The starting design was a 120-residue nanobody, modelled against an ABM domain-containing protein from Reichenbachiella. Every statement about binding here was inferred from computed structures, and nothing was measured.

Target sequence: MYRVIWRYRVESERIKDFLKVYDSKGDWVQLFSKSPDYVKTELFCETETNQMFITIDYWTSKEAYQEFYKKHKKEVDLIDALGDNMTSLEERVAELMT

Starting nanobody: QVQLQESGGGLVQAGGSLRLSCAASGSTFRIKEMGWYRQAPGKEREFVAGIARFGITDYADSVKGRFTISRDNDTVYLQMNSLKPEDTAVYYCAASLIMSWGNEDLVDYWGQGTQVTVSS

A model of the two together, with the target as the first chain:
Amino acid sequence: MYRVIWRYRVESERIKDFLKVYDSKGDWVQLFSKSPDYVKTELFCETETNQMFITIDYWTSKEAYQEFYKKHKKEVDLIDALGDNMTSLEERVAELMT
Amino acid sequence: QVQLQESGGGLVQAGGSLRLSCAASGSTFRIKEMGWYRQAPGKEREFVAGIARFGITDYADSVKGRFTISRDNDTVYLQMNSLKPEDTAVYYCAASLIMSWGNEDLVDYWGQGTQVTVSS
């Protein structure tokens, strides 16, 4: 199981828009669900602030994750651009293998 | 803006190894991809390797399995193993504000280049 953990700071007035794109029914999950190697995404709000969010993306392998992004470049770029307008911080916290 | 400073080039015998580094400074928050291109005399500049903010890595077929790109904060590295004379070129660090996916036309910032010479 390959996991990618992301952390975001979201502009307070854009949180609703962020959730529409990044939550378990959002644009990223709809795109990733085209792959049989995509498992799920979990979205969390950090307990210390209402503006900090964490996602955990689950894939069967790192190779599948890498190949999916390369195969779907245009859609990835479009959805990524939506997030650029909503966040003041976006960082890849970790990648994990189990 | 963004400044790119390469280091680690030099002369090496075939079969040897080099590690290139590229430090990005300035307004680096918006960089979505960093990577390496190379240009041999009389040839067009070609993509070597890229690493995206998403952690996606990509390599030219001619270097796959021999070269490894990695990133630590605003510094990108290219570990070059099993070097061949055909790897001789000027190596350029590249940074893009959008995903370039190996498309040179989408690169926003270039380094000055560092010479890699592989002798037989």
């Amino acid at each position: 199981m390959y996991r990618v953990i992301w952390r975001y700071r979201v502009e307070s007035e854009r949180i609703k828009d962020f959730l529409k794109v990044y939550d378990s029914k959002g644009d990223w999950v709809q795109l990733f669900s085209k792959s049989p190697d995509y498992v799920k995404t979990e979205l969390f709000c950090e307990t210390e602030t209402n503006q900090m969010f964490i996602t955990i993306d689950y894939w069967t392998s790192k190779e599948a994750y890498q190949e999916f992004y390369k195969k779907h470049k245009k859609e990835v770029d479009l959805i990524d651009a939506l997030g650029d307008n909503m966040t003041s911080l976006e960082e890849r916290v970790a990648e994990l293998m189990t | 803006q963004v400044q790119l400073q390469e280091s680690g080039g030099g002369l090496v015998q075939a079969g040897g190894s080099l590690r290139l580094s590229c430090a990005a400074s300035g307004s680096t928050f918006r960089i979505k991809e960093m990577g390496w291109y190379r240009q041999a005399p009389g040839k067009e500049r070609e993509f070597v390797a890229g690493i995206a903010r998403f952690g996606i890595t990509d390599y030219a077929d001619s270097v796959k399995g021999r070269f490894t790109i990695s990133r630590d904060n605003d510094t990108v590295y290219l570990q070059m193993n099993s070097l061949k004379p055909e790897d001789t070129a000027v190596y350029y660090c590249a940074a893009s504000l959008i995903m370039s996916w190996g498309n040179e036309d989408l690169v926003d910032y270039w380094g000055q280049g560092t010479q890699v010479t592989v002798s037989s």

With residues numbered sequentially along each chain, most of the interface came from CDR2. The binder's Phe54 lay against the target's strand residue Trp6 and helical residues Tyr69, Val76 and Asp80, while Ile56 rested on Tyr65, Gln66, Tyr69 and Lys70. The backbone of binder residues 54, 55 and 57 hydrogen-bonded to this same helical stretch.

Salt bridges joined the binder's Lys32 to Asp80 and Asp84, its Arg53 to Asp80 and Glu90, and its Asp58 to Lys70. From CDR3, Trp101 leaned on the target's Tyr69, Lys70 and Lys73 and hydrogen-bonded to Asp77. Each round mutated the best design so far, called the parent, and was judged against it.

Round 1 tested G55N, which was predicted to strongly disfavor complex formation. The binder's Gly55 had made a backbone hydrogen bond to the target's Gln66, and the variant could not be placed reliably. Asparagine has the same backbone groups, so the loop may have needed glycine's small size or conformational freedom.

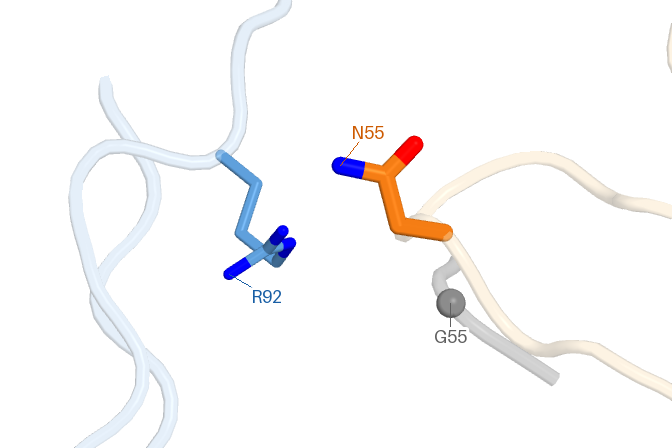
G55N near the target's Arg92, with the old residue in gray, the new side chain in orange and target residues in blue. In every panel, a dashed line is a polar contact in that particular model; the discussion ignores those that don't recur across predictions.

The mutation in round 2, F54W, was classed as affinity-enhancing in the prediction. Trp54 kept the phenylalanine's contacts and added a backbone hydrogen bond to the target's Arg92. The binder's Arg53 and Asp58 lost their salt bridges, although Arg53 now hydrogen-bonded to the backbone of Glu90. The larger indole ring probably filled the partly aromatic site well enough to outweigh those losses. This variant became the parent.

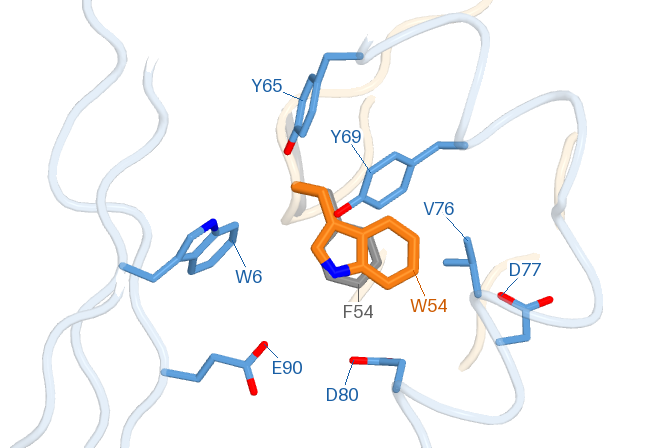
F54W among the target's Trp6, Tyr65, Tyr69, Val76 and Asp80.

In round 3, I56Q greatly weakened the modelled association. The binder's Ile56 had covered the target's Tyr65, Gln66, Tyr69 and Lys70, whereas glutamine gave no dependable binding geometry. A flexible, polar side chain may be a poor match for tyrosine rings and the hydrocarbon stem of a lysine.

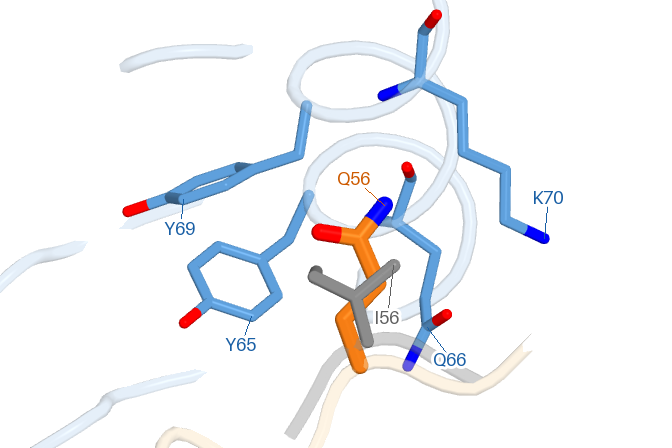
I56Q laid onto the parent's pose, beside the target's Tyr65, Gln66, Tyr69 and Lys70.

After R53L+G55L in round 4, the computed interface was plausibly much less stable. No convincing complex emerged. Leucine could not reproduce the hydrogen bond from the binder's Arg53 side chain to the target's Glu90 backbone, and the other leucine put bulk where Gly55 had none. Either change could have been responsible.

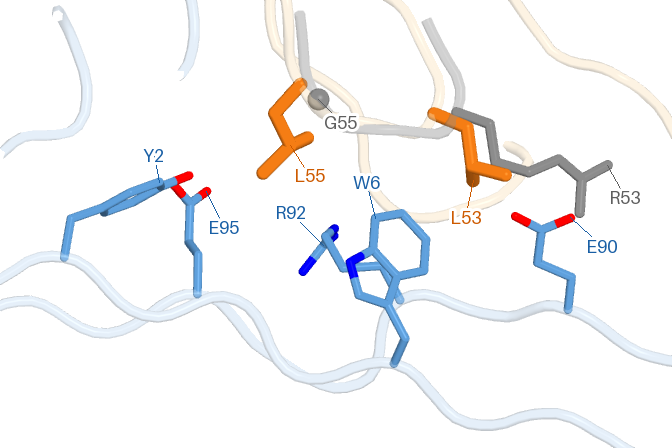
R53L+G55L with the target's Trp6, Glu90, Arg92 and Glu95.

Round 5 introduced F29T+G55V, for which the prediction was a large loss of binding. The binder's Phe29 had only grazed the target's Ser88, while Gly55 had bonded to Gln66. The variant's placement was uncertain. Suspicion fell on the valine, given the earlier results at position 55, but the threonine was not tested separately.

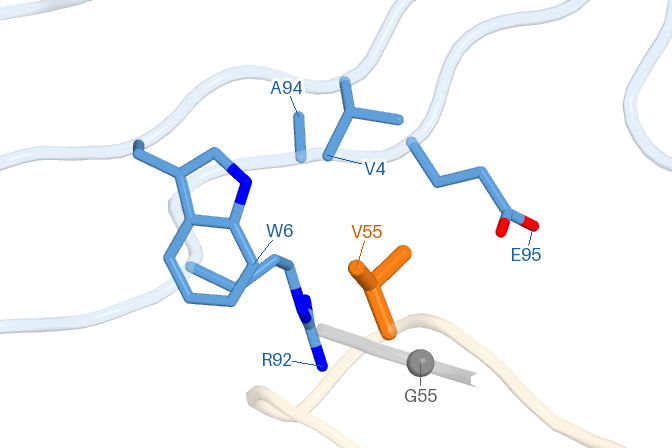
G55V near the target's Val4, Trp6 and Arg92.

W54H, in round 6, appeared to disfavor the modelled complex. Histidine kept the packing on the target's Trp6 and Tyr69 and the backbone bond to Tyr65, but lost Val76, Asp80 and Arg92. New salt bridges from the binder's Arg53 to Asp84 and Glu90 did not make up the difference. The smaller, more polar ring apparently could not span the site as phenylalanine and tryptophan had.

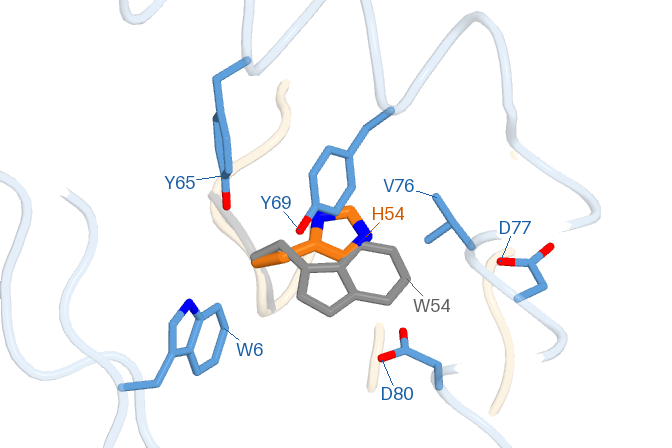
W54H among the target's Trp6, Tyr69, Val76 and Asp80.

The round 7 variant, I56L, was predicted to be sharply affinity-lowering. In place of the isoleucine's fit against the target's Tyr65, Gln66, Tyr69 and Lys70, there was no trustworthy pose. Leucine is equally large and similarly hydrophobic, but branches one carbon farther from the backbone. Shape therefore seemed to matter here as well as polarity.

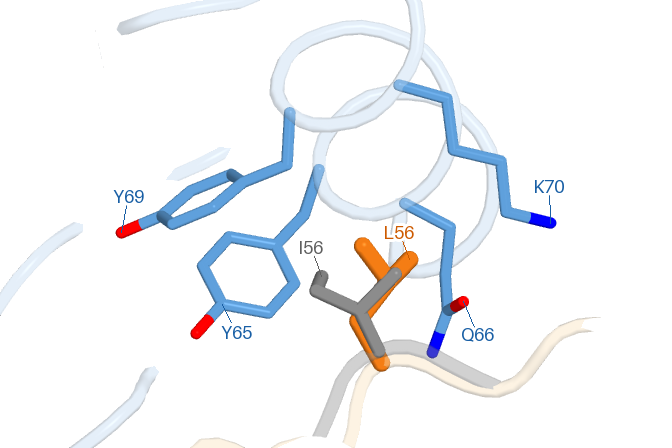
I56L superimposed on the parent's pose, with the target's Tyr65, Gln66, Tyr69 and Lys70.

In round 8, R53K greatly strengthened the predicted association. Where the binder's Arg53 had hydrogen-bonded to the target's Glu90 backbone, Lys53 formed salt bridges with Asp80 and Glu90, although the binder's Trp101 slipped off Lys70. Arginine had made these same bridges before Trp54 arrived, so lysine's compact charged tip may have fitted more easily beside the larger ring. The new parent carried F54W+R53K.

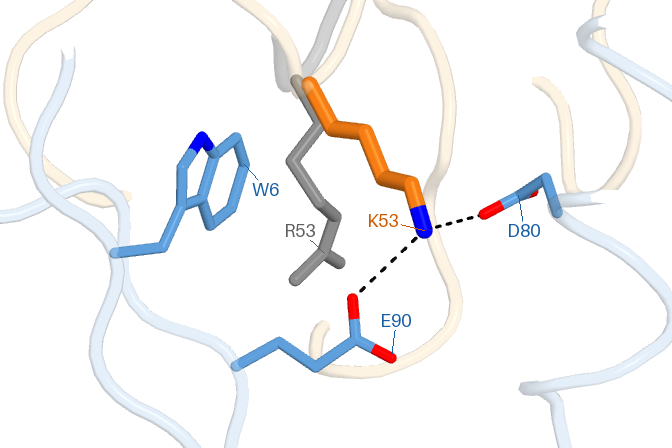
R53K with the target's Trp6, Asp80 and Glu90.

Round 9 tried W54H on this parent, and the modelled interface was likely far less stable. Trp54, which here also reached the target's Trp28, gave way to a ring that packed only on Trp6 and Tyr69. The backbone bond to Arg92 went too. The binder's Trp101 regained Lys70, apparently a poor exchange for the underfilled site.

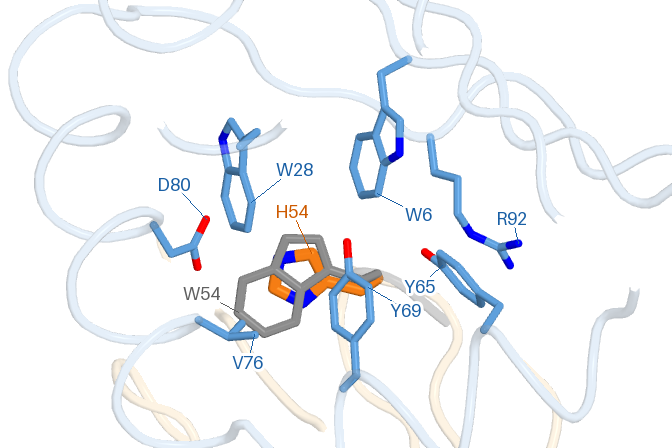
W54H surrounded by the target's Trp6, Trp28, Tyr69, Val76, Asp80 and Arg92.

Round 10 returned to I56Q, with a large loss of binding as the expected result. Ile56 had still been lying on the target's Tyr65, Gln66, Tyr69 and Lys70, and glutamine again left the complex poorly defined. The salt bridges from the binder's Lys53 were evidently not enough to rescue it.

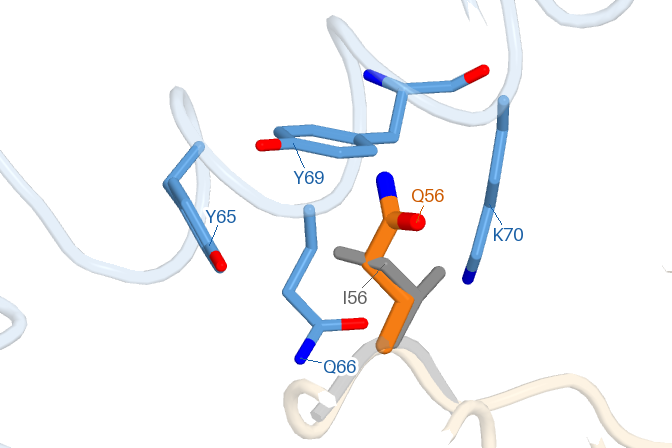
I56Q overlaid on the parent's pose, next to the target's Tyr65, Gln66, Tyr69 and Lys70.

Round 11 combined I56V+D58Y, which seemed to favor complex formation in the model. Val56 stayed on the target's Gln66, Tyr69 and Lys70 but gave up Tyr65. Tyr58 only brushed Lys70, against which the aspartate had packed. These contacts did not explain the gain, and neither mutation could be credited alone. Valine shares isoleucine's branch at the beta carbon, which may be why it was accommodated when leucine and glutamine were not. Both mutations were carried forward.

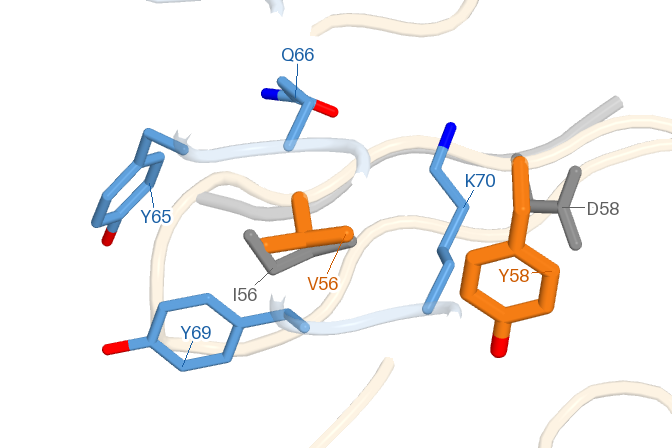
I56V+D58Y alongside the target's Tyr65, Gln66, Tyr69 and Lys70.

Applied to that parent in round 12, W54H was computed to be strongly affinity-lowering. Histidine once more held the target's Trp6, Tyr69 and Tyr65 while letting go of Val76, Asp80 and Arg92. The same losses on different parents supported the idea that this site needs a large ring.

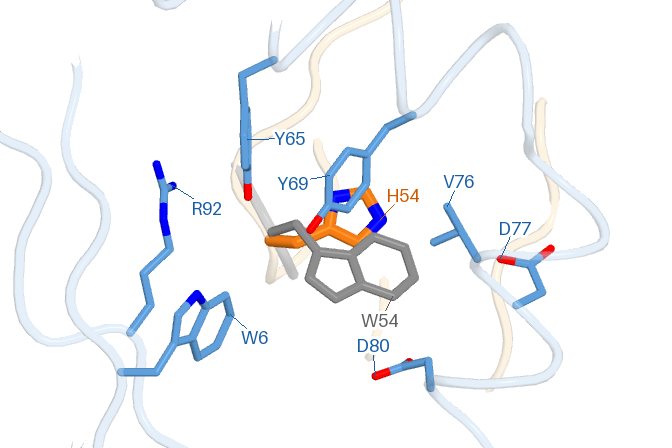
W54H with the target's Trp6, Tyr65, Tyr69, Val76, Asp80 and Arg92.

In round 13, R30Y+D105G severely weakened the predicted association. The binder's Arg30 had hydrogen-bonded to the backbone of the target's Asp84, while Asp105 had no lasting contact. The variant found no reliable position. Tyrosine removed a positive charge near an acidic patch and may have lacked the reach for that bond, though this round could not separate the mutations.

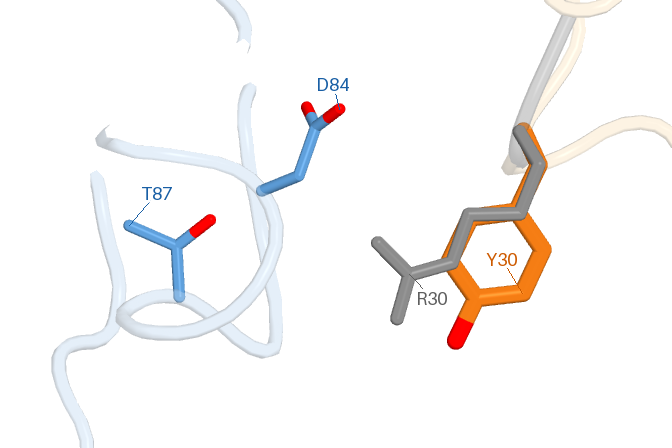
R30Y placed on the parent's pose, near the target's Asp84 and Thr87.

With I98T in round 14, the modelled interface was plausibly about as stable as before. Neither isoleucine nor threonine at this CDR3 position touched the target consistently, so the added polarity probably had little to act on. The parent was retained.

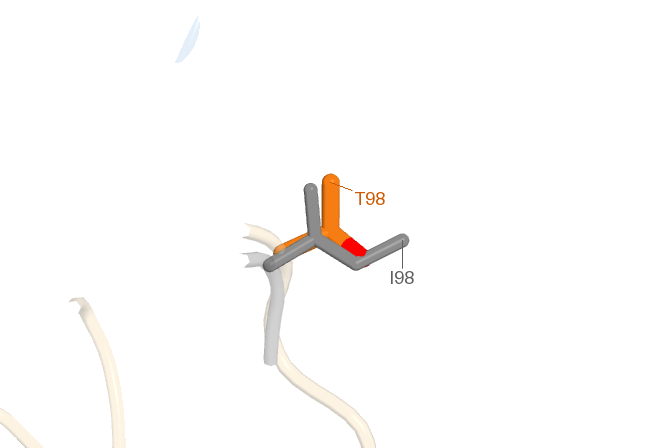
I98T, with no target residue close enough to be drawn.

Round 15 tested D105G alone, and essentially no change in binding was predicted. Position 105 made no persistent contact in either form, and new packing of the binder's Phe29 on the target's Glu90 brought no clear benefit. The mutation was not kept, but it pointed to R30Y as the likely cause of the loss in round 13.

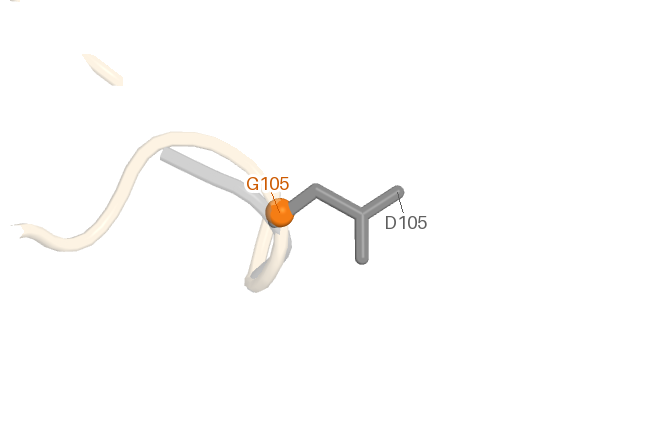
D105G, with no target residue near enough to show.

M99H, in round 16, was predicted to disfavor complex formation heavily. The binder's Met99 had lain against the target's Asp77, and with histidine the binding mode became uncertain. Methionine can bend to follow a surface in a way a rigid ring cannot, though this modest contact did not fully explain so large an effect.

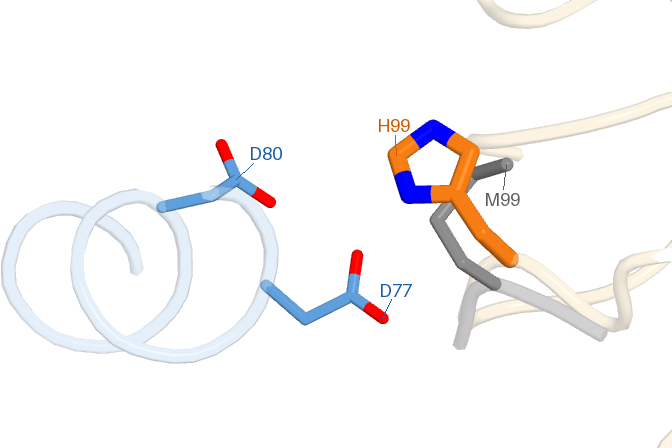
M99H set onto the parent's pose, by the target's Asp77 and Asp80.

The round 17 variant, K53L+Y58H, was rated as strongly affinity-lowering in the prediction. No credible pose was obtained. Leucine could not replace the salt bridges from the binder's Lys53 to the target's Asp80 and Glu90, whereas Tyr58 had hardly met Lys70. The lost charge was the likelier cause, but the histidine could not be excluded.

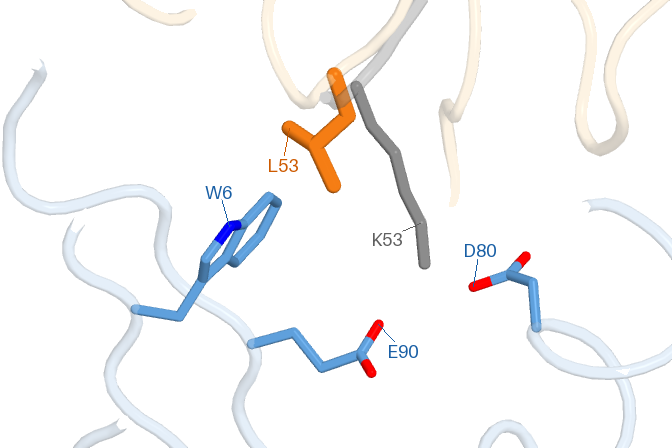
K53L laid onto the parent's pose, with the target's Trp6, Asp80 and Glu90.

The best design overall was the round 11 variant, carrying R53K+F54W+I56V+D58Y. Its interface was modelled with confidence, and it was predicted to bind far better than the starting nanobody.

Final nanobody: QVQLQESGGGLVQAGGSLRLSCAASGSTFRIKEMGWYRQAPGKEREFVAGIAKWGVTYYADSVKGRFTISRDNDTVYLQMNSLKPEDTAVYYCAASLIMSWGNEDLVDYWGQGTQVTVSS

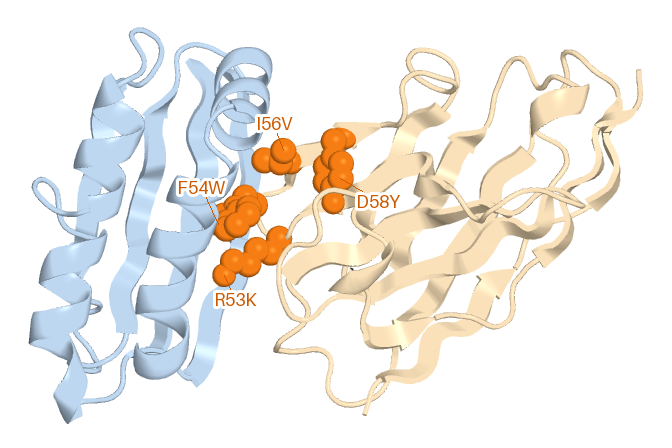
The whole final complex, with the target in pale blue, the binder in pale orange and the side chains that differ from the start as orange spheres.

For this target, the predictions favored a closely fitted CDR2. Binder position 54 did best with a large aromatic ring spanning the target's Trp6, Tyr69, Val76 and Asp80, with tryptophan ahead of phenylalanine and histidine consistently behind tryptophan. Position 56 suited a beta-branched hydrophobic residue, isoleucine or valine, against Gln66, Tyr69 and Lys70. Glycine remained the choice at 55, in a stretch whose backbone bonded to the target helix. Tyrosine was accepted at 58, though only tested together with Val56.

Around that core, the models favored positive side chains facing the target's acidic residues: Lys53 bridging Asp80 and Glu90, Lys32 bridging Asp80 and Asp84, and Arg30 reaching the Asp84 backbone. The binder's Met99 and Trp101 met Asp77, with Trp101 also resting on Lys73, although Lys32 and Trp101 were never varied. Binder positions 98 and 105 tolerated the changes tried without gaining from them. The predictions argued against a side chain at 55, leucine or glutamine at 56, histidine at 54 or 99 and, less certainly, removing the positive charge at 30 or 53.